Engineer: The target is the putative septation protein SpoVG from a Clostridiales bacterium: MVITDVKVRRINSDSKMKAVVSITIDDMFVVHDIKIIDGINGLFVAMPSRKIGDSDYRDIAHPINSETRSYLQEVIFKAYQEQIAADQEAAEQVDVADEAL

The starting nanobody, numbered sequentially along its chain, is: DVQLVESGGGLVNPGGSLRLSCAASGRTSGILIVGWFRQAPGKEREFVVAIYGDDETDDAVSLEGRFTISRDNAKNTVYLQINSLRPEDTAVYYCASTYLEDDGDDGQPEIEDYWGQGTLVTVSS

Predicted structure:
């Protein structure tokens, strides 16, 4: 299993829900609504879930072993940091252009 | 709201074992992670071990696997088994959890952290 694409969306560094992520597996299968959350032990990846009761949720897609879970987190966190860096560089380019006027 | 209550702390001899309990009450669904932390006198609170919604666990490497987390969903209780106790394990042990809150607005779900009051573990020298 290889993650072949990661799209990081809805980045909010001021919130405990830091981002919403989609992954593509083997260029064949997509998992949406993955979340990056800043919880009691720092950042972790929450898989998409559905509500099955008043306050009860169940993951609809998830890794079934620790090796796969670690791989998913590693790839997703790398993409998250890269997207933050890219957004920061774009903002700096706009600021520099404005100041040059 | 969620309440976390730790129990099972006390005085133990070196080399002994102890099991701590963390009972959750209130809203107990939507749990993303439950973990144990500890704070020794004069030190910063440190991570011990955690269990995720998929039953995966993560433990502090420096604790050499002496600390094991488990969960009983029927009782909404998480346990910390501490083995081969040493005097440096003396600390207040805290249970903590992160929840996904759906407040019914159909807006953004909220993430909430909850902490227990702590239970003291003392290992005699």
């Amino acid at each position: 299993m290889v993650i072949t694409d990661v799209k990081v969306r809805r980045i909010n560094s001021d919130s405990k829900m830091k981002a919403v992520v989609s992954i593509t597996i083997d260029d064949m299968f997509v998992v949406h609504d993955i979340k990056i959350i800043d919880g009691i032990n720092g950042l972790f990846v929450a898989m998409p879930s559905r509500k099955i009761g008043d306050s009860d949720y169940r993951d609809i897609a998830h890794p079934i072993n620790s090796e796969t879970r670690s791989y998913l987190q590693e790839v997703i966190f790398k993409a998250y940091q890269e997207q933050i860096a890219a957004d920061q560089e774009a903002a700096e380019q706009v600021d520099v252009a404005d100041e040059a006027l | 709201d969620v309440q976390l209550v730790e129990s099972g702390g006390g005085l133990v001899n070196p080399g002994g074992s102890l099991r701590l309990s963390c009972a959750a009450s209130g809203r107990t669904s939507g749990i993303l992670i439950v973990g144990w932390f500890r704070q020794a006198p004069g030190k910063e609170r440190e991570f011990v071990v955690a269990i995720y919604g998929d039953d995966e666990t993560d433990d502090a490497v420096s604790l050499e696997g002496r600390f094991t987390i488990s969960r009983d969903n029927a009782k909404n209780t998480v346990y910390l088994q501490i083995n081969s106790l040493r005097p440096e394990d003396t600390a207040v042990y805290y249970c903590a959890s992160t929840y996904l809150e759906d407040d019914g607005d159909d807006g953004q779900p909220e993430i909430e952290d909850y902490w227990g009051q702590g239970t003291l573990v003392t290992v005699s020298s």

Analyst: All structures and binding outcomes here are computed, not measured.

Engineer: Do Tyr52Phe and Asp54Glu, in the binder's CDR2, improve or worsen predicted binding?

Analyst: They improve it and give us a new incumbent. Phe52 sheds a hydroxyl, stays against target Phe44 and adds target Arg69. Position 54 loses its salt bridge to that arginine and lands near target Asp56, a like charge. However, the pose shifts, and binder Asp55 pairs with target Arg58. Neither change can take sole credit.

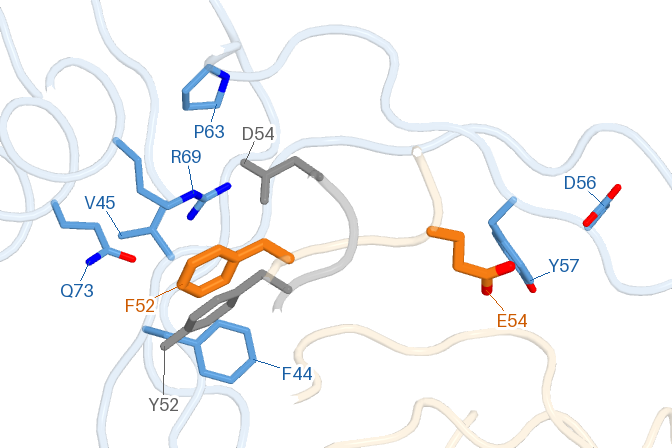
Tyr52Phe and Asp54Glu with target Phe44, Asp56 and Arg69, showing old side chains in gray, new ones in orange and target residues in blue. The close-ups each come from a single predicted structure, whose polar contacts are dashed; the discussion ignores those that don't recur across predictions.

Engineer: Would Ala96Tyr, in CDR3, make a stronger or weaker candidate?

Analyst: Much weaker, the prediction says. Ala96 rests against target Ile40, and with tyrosine no reliable pose emerges. The ring probably needs more room than this spot offers.

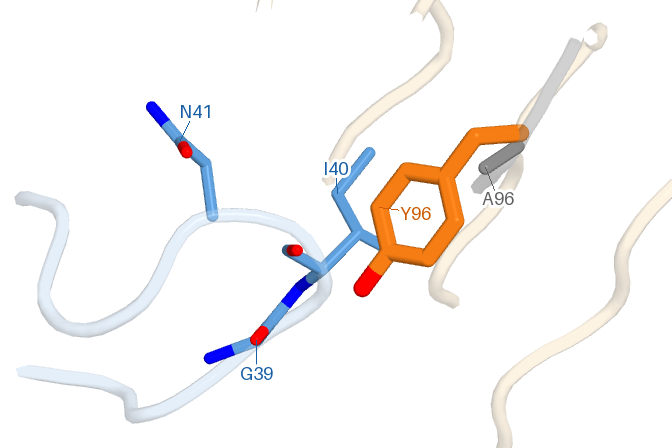
Ala96Tyr laid onto the earlier pose, with target Gly39, Ile40 and Asn41.

Engineer: Would Gly35Asn, Phe52Met and Asp113Trp, one in each CDR, compromise the hold?

Analyst: Yes, severely in the model, which leaves the placement uncertain. Gly35 only grazes target Ile40, but Phe52 lies against target Phe44 and Asp113 pairs with target Lys16. Losing the ring at 52 or the charge at 113 could matter.

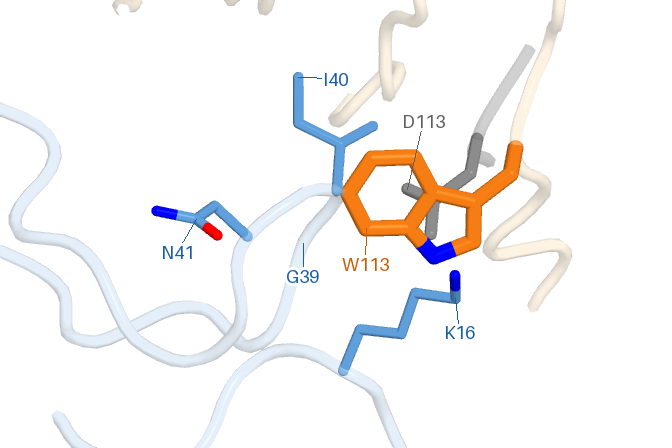
Asp113Trp laid onto the earlier pose, with target Lys16 and Ile40.

Engineer: True or false: with Phe52Leu and Thr57Ser in CDR2 and Ser97Tyr in CDR3, predicted binding falls below the incumbent's.

Analyst: True, far below, with no dependable pose. Leucine removes the aromatic face next to target Phe44, serine trims the side chain touching target His62, and tyrosine adds bulk near target Ile40. Any of these might be responsible.

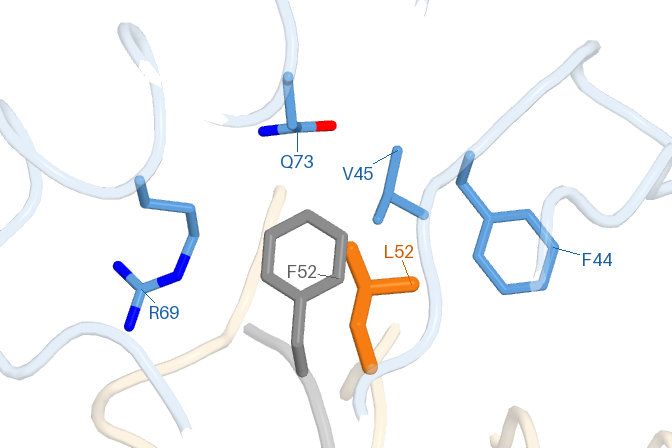
Phe52Leu with target Phe44 and Arg69.

Engineer: Does predicted binding improve or worsen with Leu32Ile in CDR1 and Ala96Gly?

Analyst: It worsens. Ile32 still meets target Phe44, but Gly96 hardly reaches target Ile40, and binder Thr57 leaves target His62. Given the tyrosine result, position 96 may need a small side chain that still fills the gap.

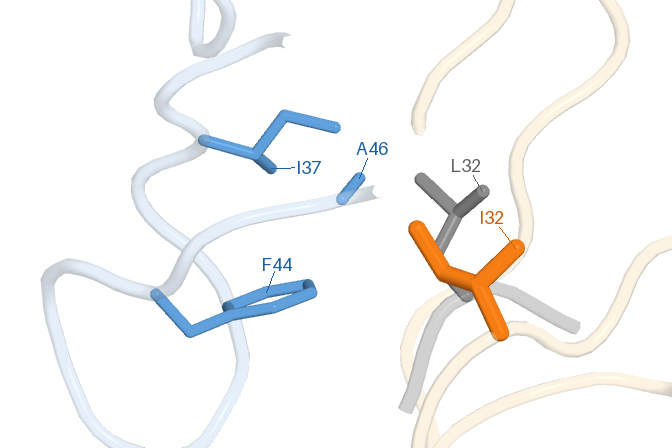
Leu32Ile with target Ile37, Phe44 and Ala46.

Engineer: Is a variant with Gly35Lys and CDR3's Asp102Glu stronger or weaker?

Analyst: Far weaker by prediction, and it cannot be placed with confidence. Gly35 just brushes target Ile40, as Asp102 does target Lys51 and Tyr57. Such light contacts explain little, though a long, charged lysine may fit poorly where glycine sits.

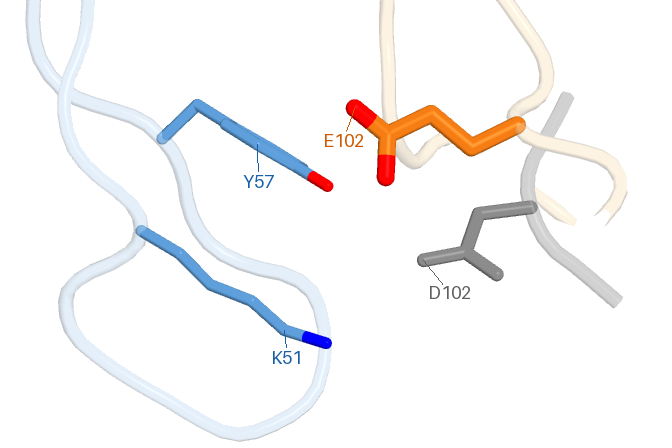
Asp102Glu laid onto the earlier pose, with target Lys51 and Tyr57.

Engineer: Would Thr57Tyr with Asp113Glu loosen the hold?

Analyst: Yes, the modelled hold weakens and the pose is uncertain. Thr57 touches target His62, while Asp113 pairs with target Lys16. Glutamate preserves the charge, so its extra length or the tyrosine's bulk may be the trouble.

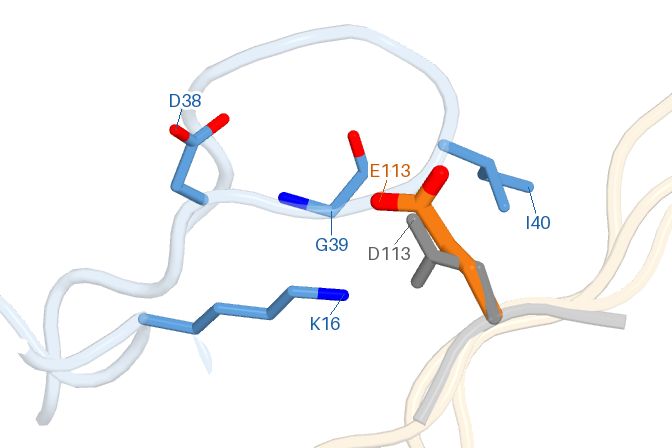
Asp113Glu with target Lys16, Gly39 and Ile40.

Engineer: True or false: Leu32Val, CDR2's Asp55Gly and Asp113Asn leave predicted binding below the incumbent's.

Analyst: True. Val32 stays on target Phe44 and Asn113 on target Gly39 and Ile40, but two salt bridges disappear: binder 55 to target Arg58, and binder 113 to target Lys16. Those lost charge pairs are a plausible cause.

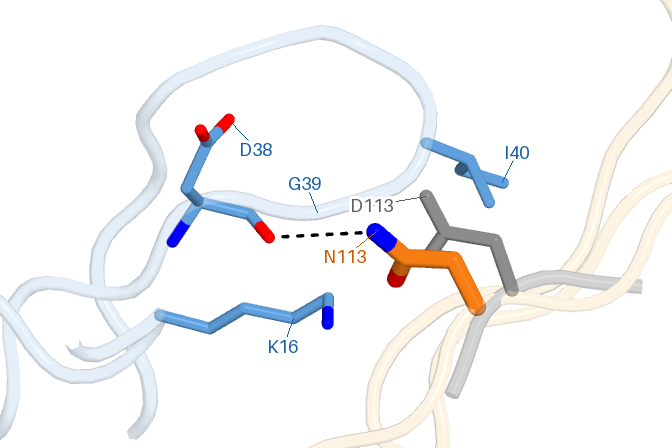
Asp113Asn with target Lys16, Gly39 and Ile40.

Engineer: Do Glu54Thr and Asp59Tyr in CDR2, plus Ile111Glu in CDR3, improve or worsen binding?

Analyst: They sharply worsen predicted binding, leaving no trustworthy pose. Threonine removes a charge near target Asp56, which ought to help. But tyrosine gives up binder Asp59's salt bridge to target Arg69, and Glu111 brings charge to a spot beside the greasy target residues Met17 and Ile37.

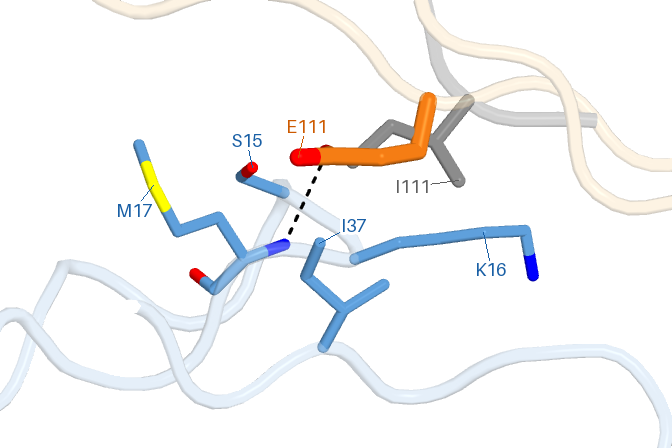
Ile111Glu with target Lys16, Met17 and Ile37.

Engineer: Would CDR1's Ile33Pro, with Ser97Asn and Asp102Glu, be stronger or weaker?

Analyst: Much weaker in the model, without a settled pose. Ile33 lies against target Ile40 and Phe44, whereas Ser97 and Asp102 make only glancing contact. Proline could distort the backbone, although the changes cannot be separated.

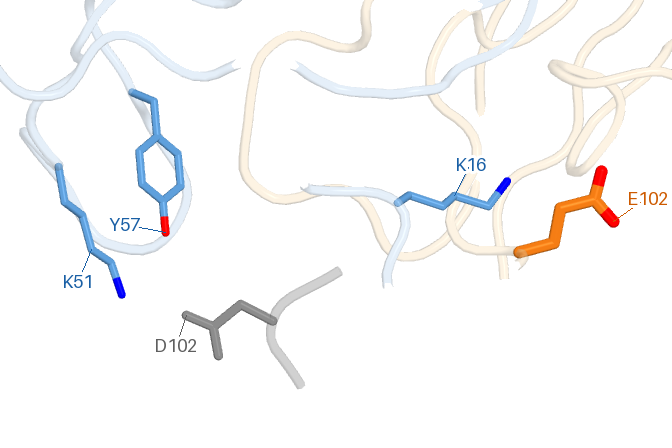
Asp102Glu laid onto the earlier pose, with target Lys16, Lys51 and Tyr57.

Engineer: Would Leu32Phe alone compromise the hold?

Analyst: Yes, the predicted loss is large. Leucine nestles against target Phe44, while the phenylalanine variant finds no convincing placement. Both are hydrophobic, so the ring's size or shape is the likely problem.

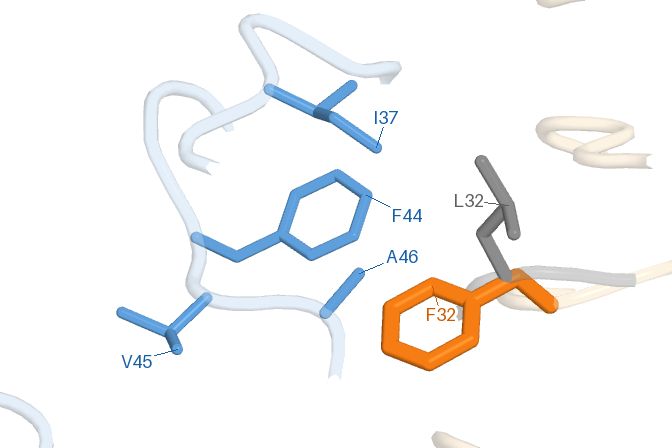
Leu32Phe with target Ile37, Phe44 and Ala46.

Engineer: True or false: CDR2's Asp58Gly and Asp59Ser, with Ile111Phe, reduce predicted binding.

Analyst: True, greatly, and the pose is unresolved. Asp58 only skims the target, but serine at 59 cannot keep the salt bridge to target Arg69. Phenylalanine may also crowd the space Ile111 occupies beside target Met17 and Ile37.

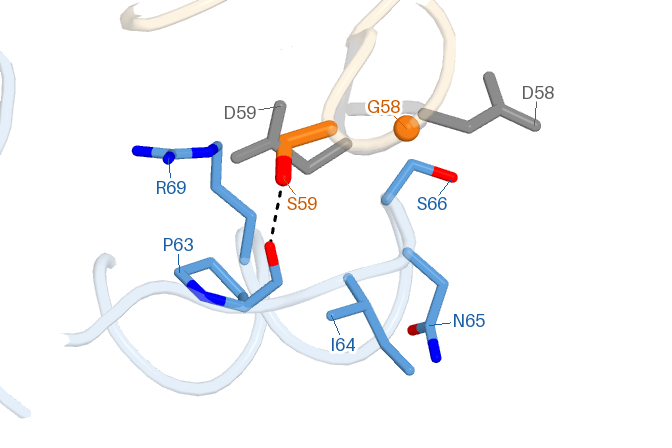
Asp58Gly and Asp59Ser with target Ile64, Asn65, Ser66 and Arg69.

Engineer: Does Asp58Glu by itself improve or worsen binding?

Analyst: It worsens predicted binding. Asp58 lightly touches target Ile64 through Ser66, and glutamate makes no lasting contact. The pose moves, taking binder Phe52 off target Phe44 and breaking binder Ser29's hydrogen bond to the backbone of target Ser55. The cost seems indirect.

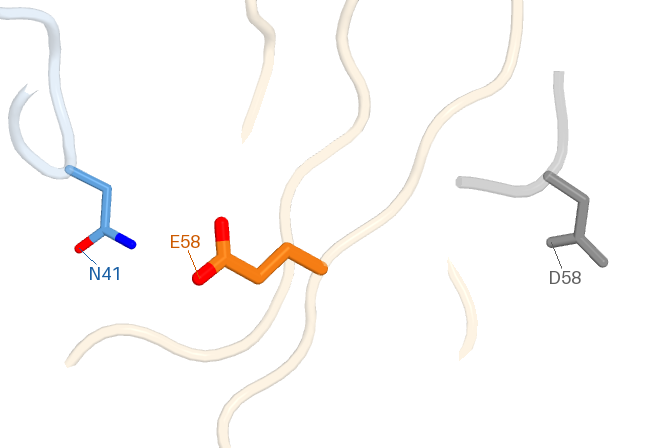
Asp58Glu with target Asn41, the old binder laid onto the new pose.

Engineer: Would Gly53Arg, in CDR2, be stronger or weaker?

Analyst: Stronger by prediction, so it becomes the incumbent. Glycine scarcely reaches target Asp59, while arginine forms a salt bridge with it and leans on target Tyr57. Binder Glu54 also hydrogen-bonds to that aspartate's backbone. These gains apparently outweigh binder Asp55 losing target Arg58.

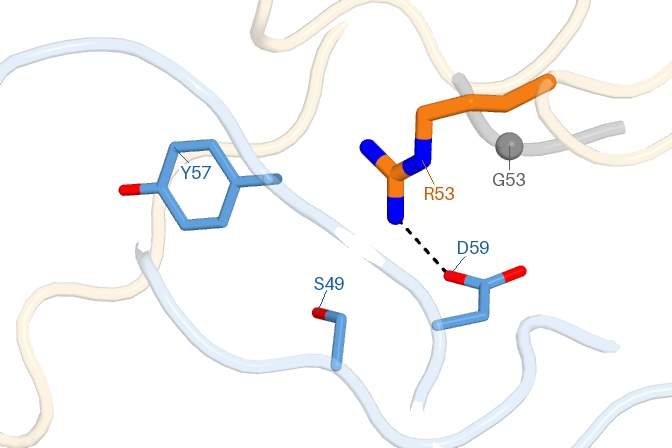
Gly53Arg with target Ser49, Tyr57 and Asp59.

Engineer: Would Ser29Ile and Gly35Val in CDR1, with Arg53Phe, compromise the hold?

Analyst: Yes, heavily in the model, with no credible pose. Isoleucine lacks the hydroxyl of Ser29, which hydrogen-bonds to target Ser55's backbone, and phenylalanine cannot pair with target Asp59. Valine also adds bulk near target Ile40. The blame may be shared.

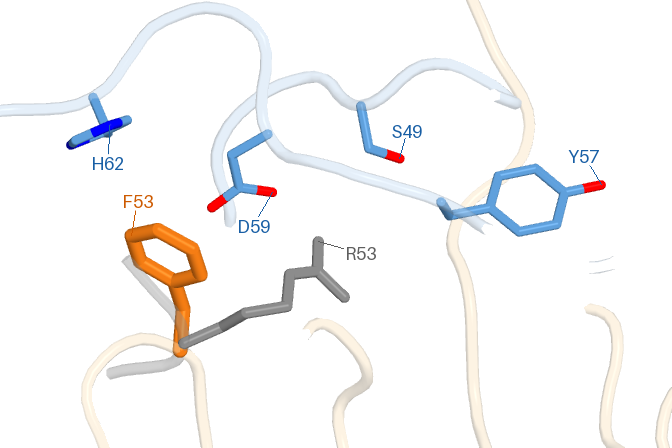
Arg53Phe with target Tyr57, Asp59 and His62.

Engineer: True or false: Ile33Glu, CDR2's Glu56Thr and Asp102Tyr put predicted binding below the incumbent's.

Analyst: False; it rises greatly, making this the incumbent. Glu33 keeps isoleucine's contacts with target Ile40 and Phe44 and adds a hydrogen bond to Ile40's backbone. Position 56, previously without a stable partner, now lies along target Pro63 through Ser66 and hydrogen-bonds to target Arg69. Tyr102 trades a salt bridge with target Lys35 for packing against it, retaining a backbone hydrogen bond to target Tyr57. Binder Glu54 also pairs with Arg69 as binder Asp55 lets go. No change is tested alone, so the credit stays with the group.

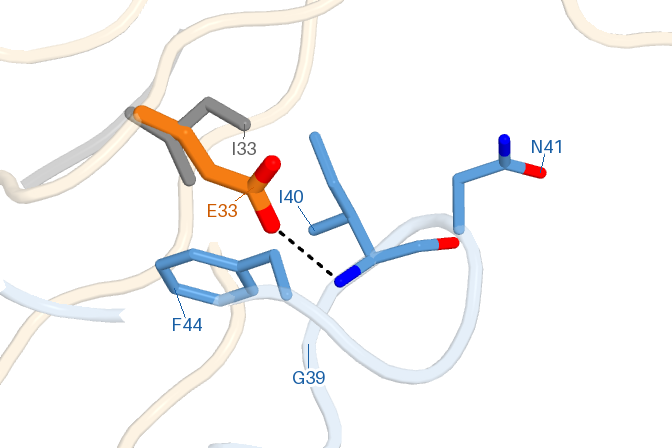
Ile33Glu with target Gly39, Ile40, Asn41 and Phe44.

Engineer: Do Leu32Val and Val34Ala in CDR1, plus Gly107Asp in CDR3, improve or worsen binding?

Analyst: Neither; the prediction is about level, and the incumbent stays. Val32 keeps target Phe44 but loses Ala46, and position 34 still only grazes target Ile40. Position 107, previously unengaged, gains a salt bridge to target Arg10, while binder Leu100 leaves target Met17. Gains and losses may cancel.

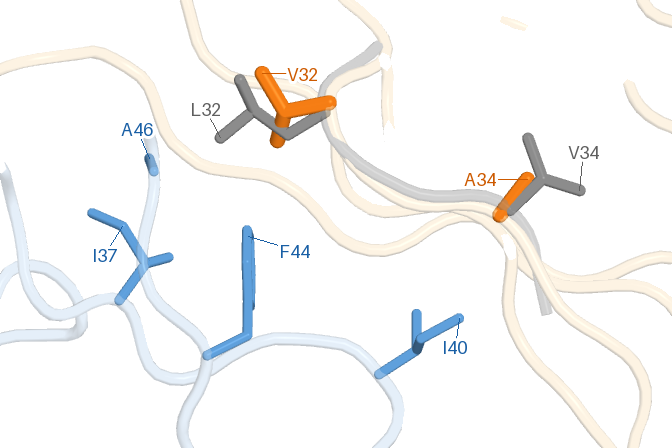
Leu32Val and Val34Ala with target Ile37, Ile40, Phe44 and Ala46.

Engineer: Which design comes out best overall?

Analyst: The one carrying Ile33Glu, Tyr52Phe, Gly53Arg, Asp54Glu, Glu56Thr and Asp102Tyr. Its modelled interface is confident, and its predicted binding is far better than the start's. Its sequence is: DVQLVESGGGLVNPGGSLRLSCAASGRTSGILEVGWFRQAPGKEREFVVAIFREDTTDDAVSLEGRFTISRDNAKNTVYLQINSLRPEDTAVYYCASTYLEYDGDDGQPEIEDYWGQGTLVTVSS

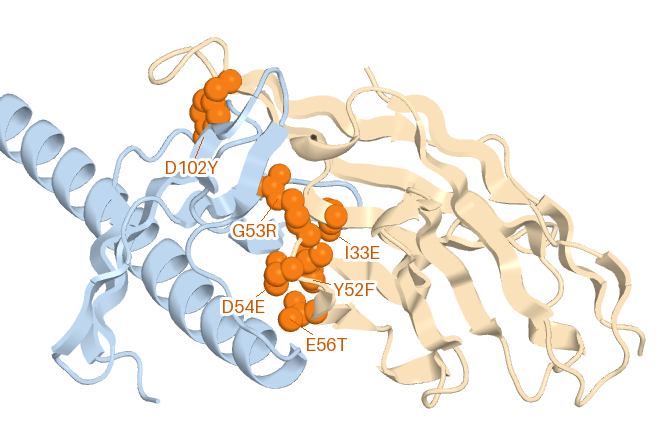
The whole final complex, target in pale blue and binder in pale orange, with side chains that differ from the start as orange spheres.

Engineer: What does this target want from a binder?

Analyst: The predictions favor close hydrophobic packing around target Ile40 and Phe44, using a small Ala96, an aliphatic side chain at 32 and an aromatic Phe52, with Glu33 and Thr98 hydrogen-bonding to Ile40's backbone. Binder Ile111 covers target Met17 and Ile37, and Tyr102 rests on target Lys35.

Around that core, they favor complementary polar partners: binder Arg53 for target Asp59, binder Asp113 for target Lys16, and binder Glu54 and Thr56 for target Arg69. Of these, only Arg53 is tested alone.

They disfavor tyrosine at 96, phenylalanine at 32 and glutamate at 58. Replacing Gly35, Ile111 or Asp113, or removing the ring at 52, also looks risky, though that evidence comes only from combined changes.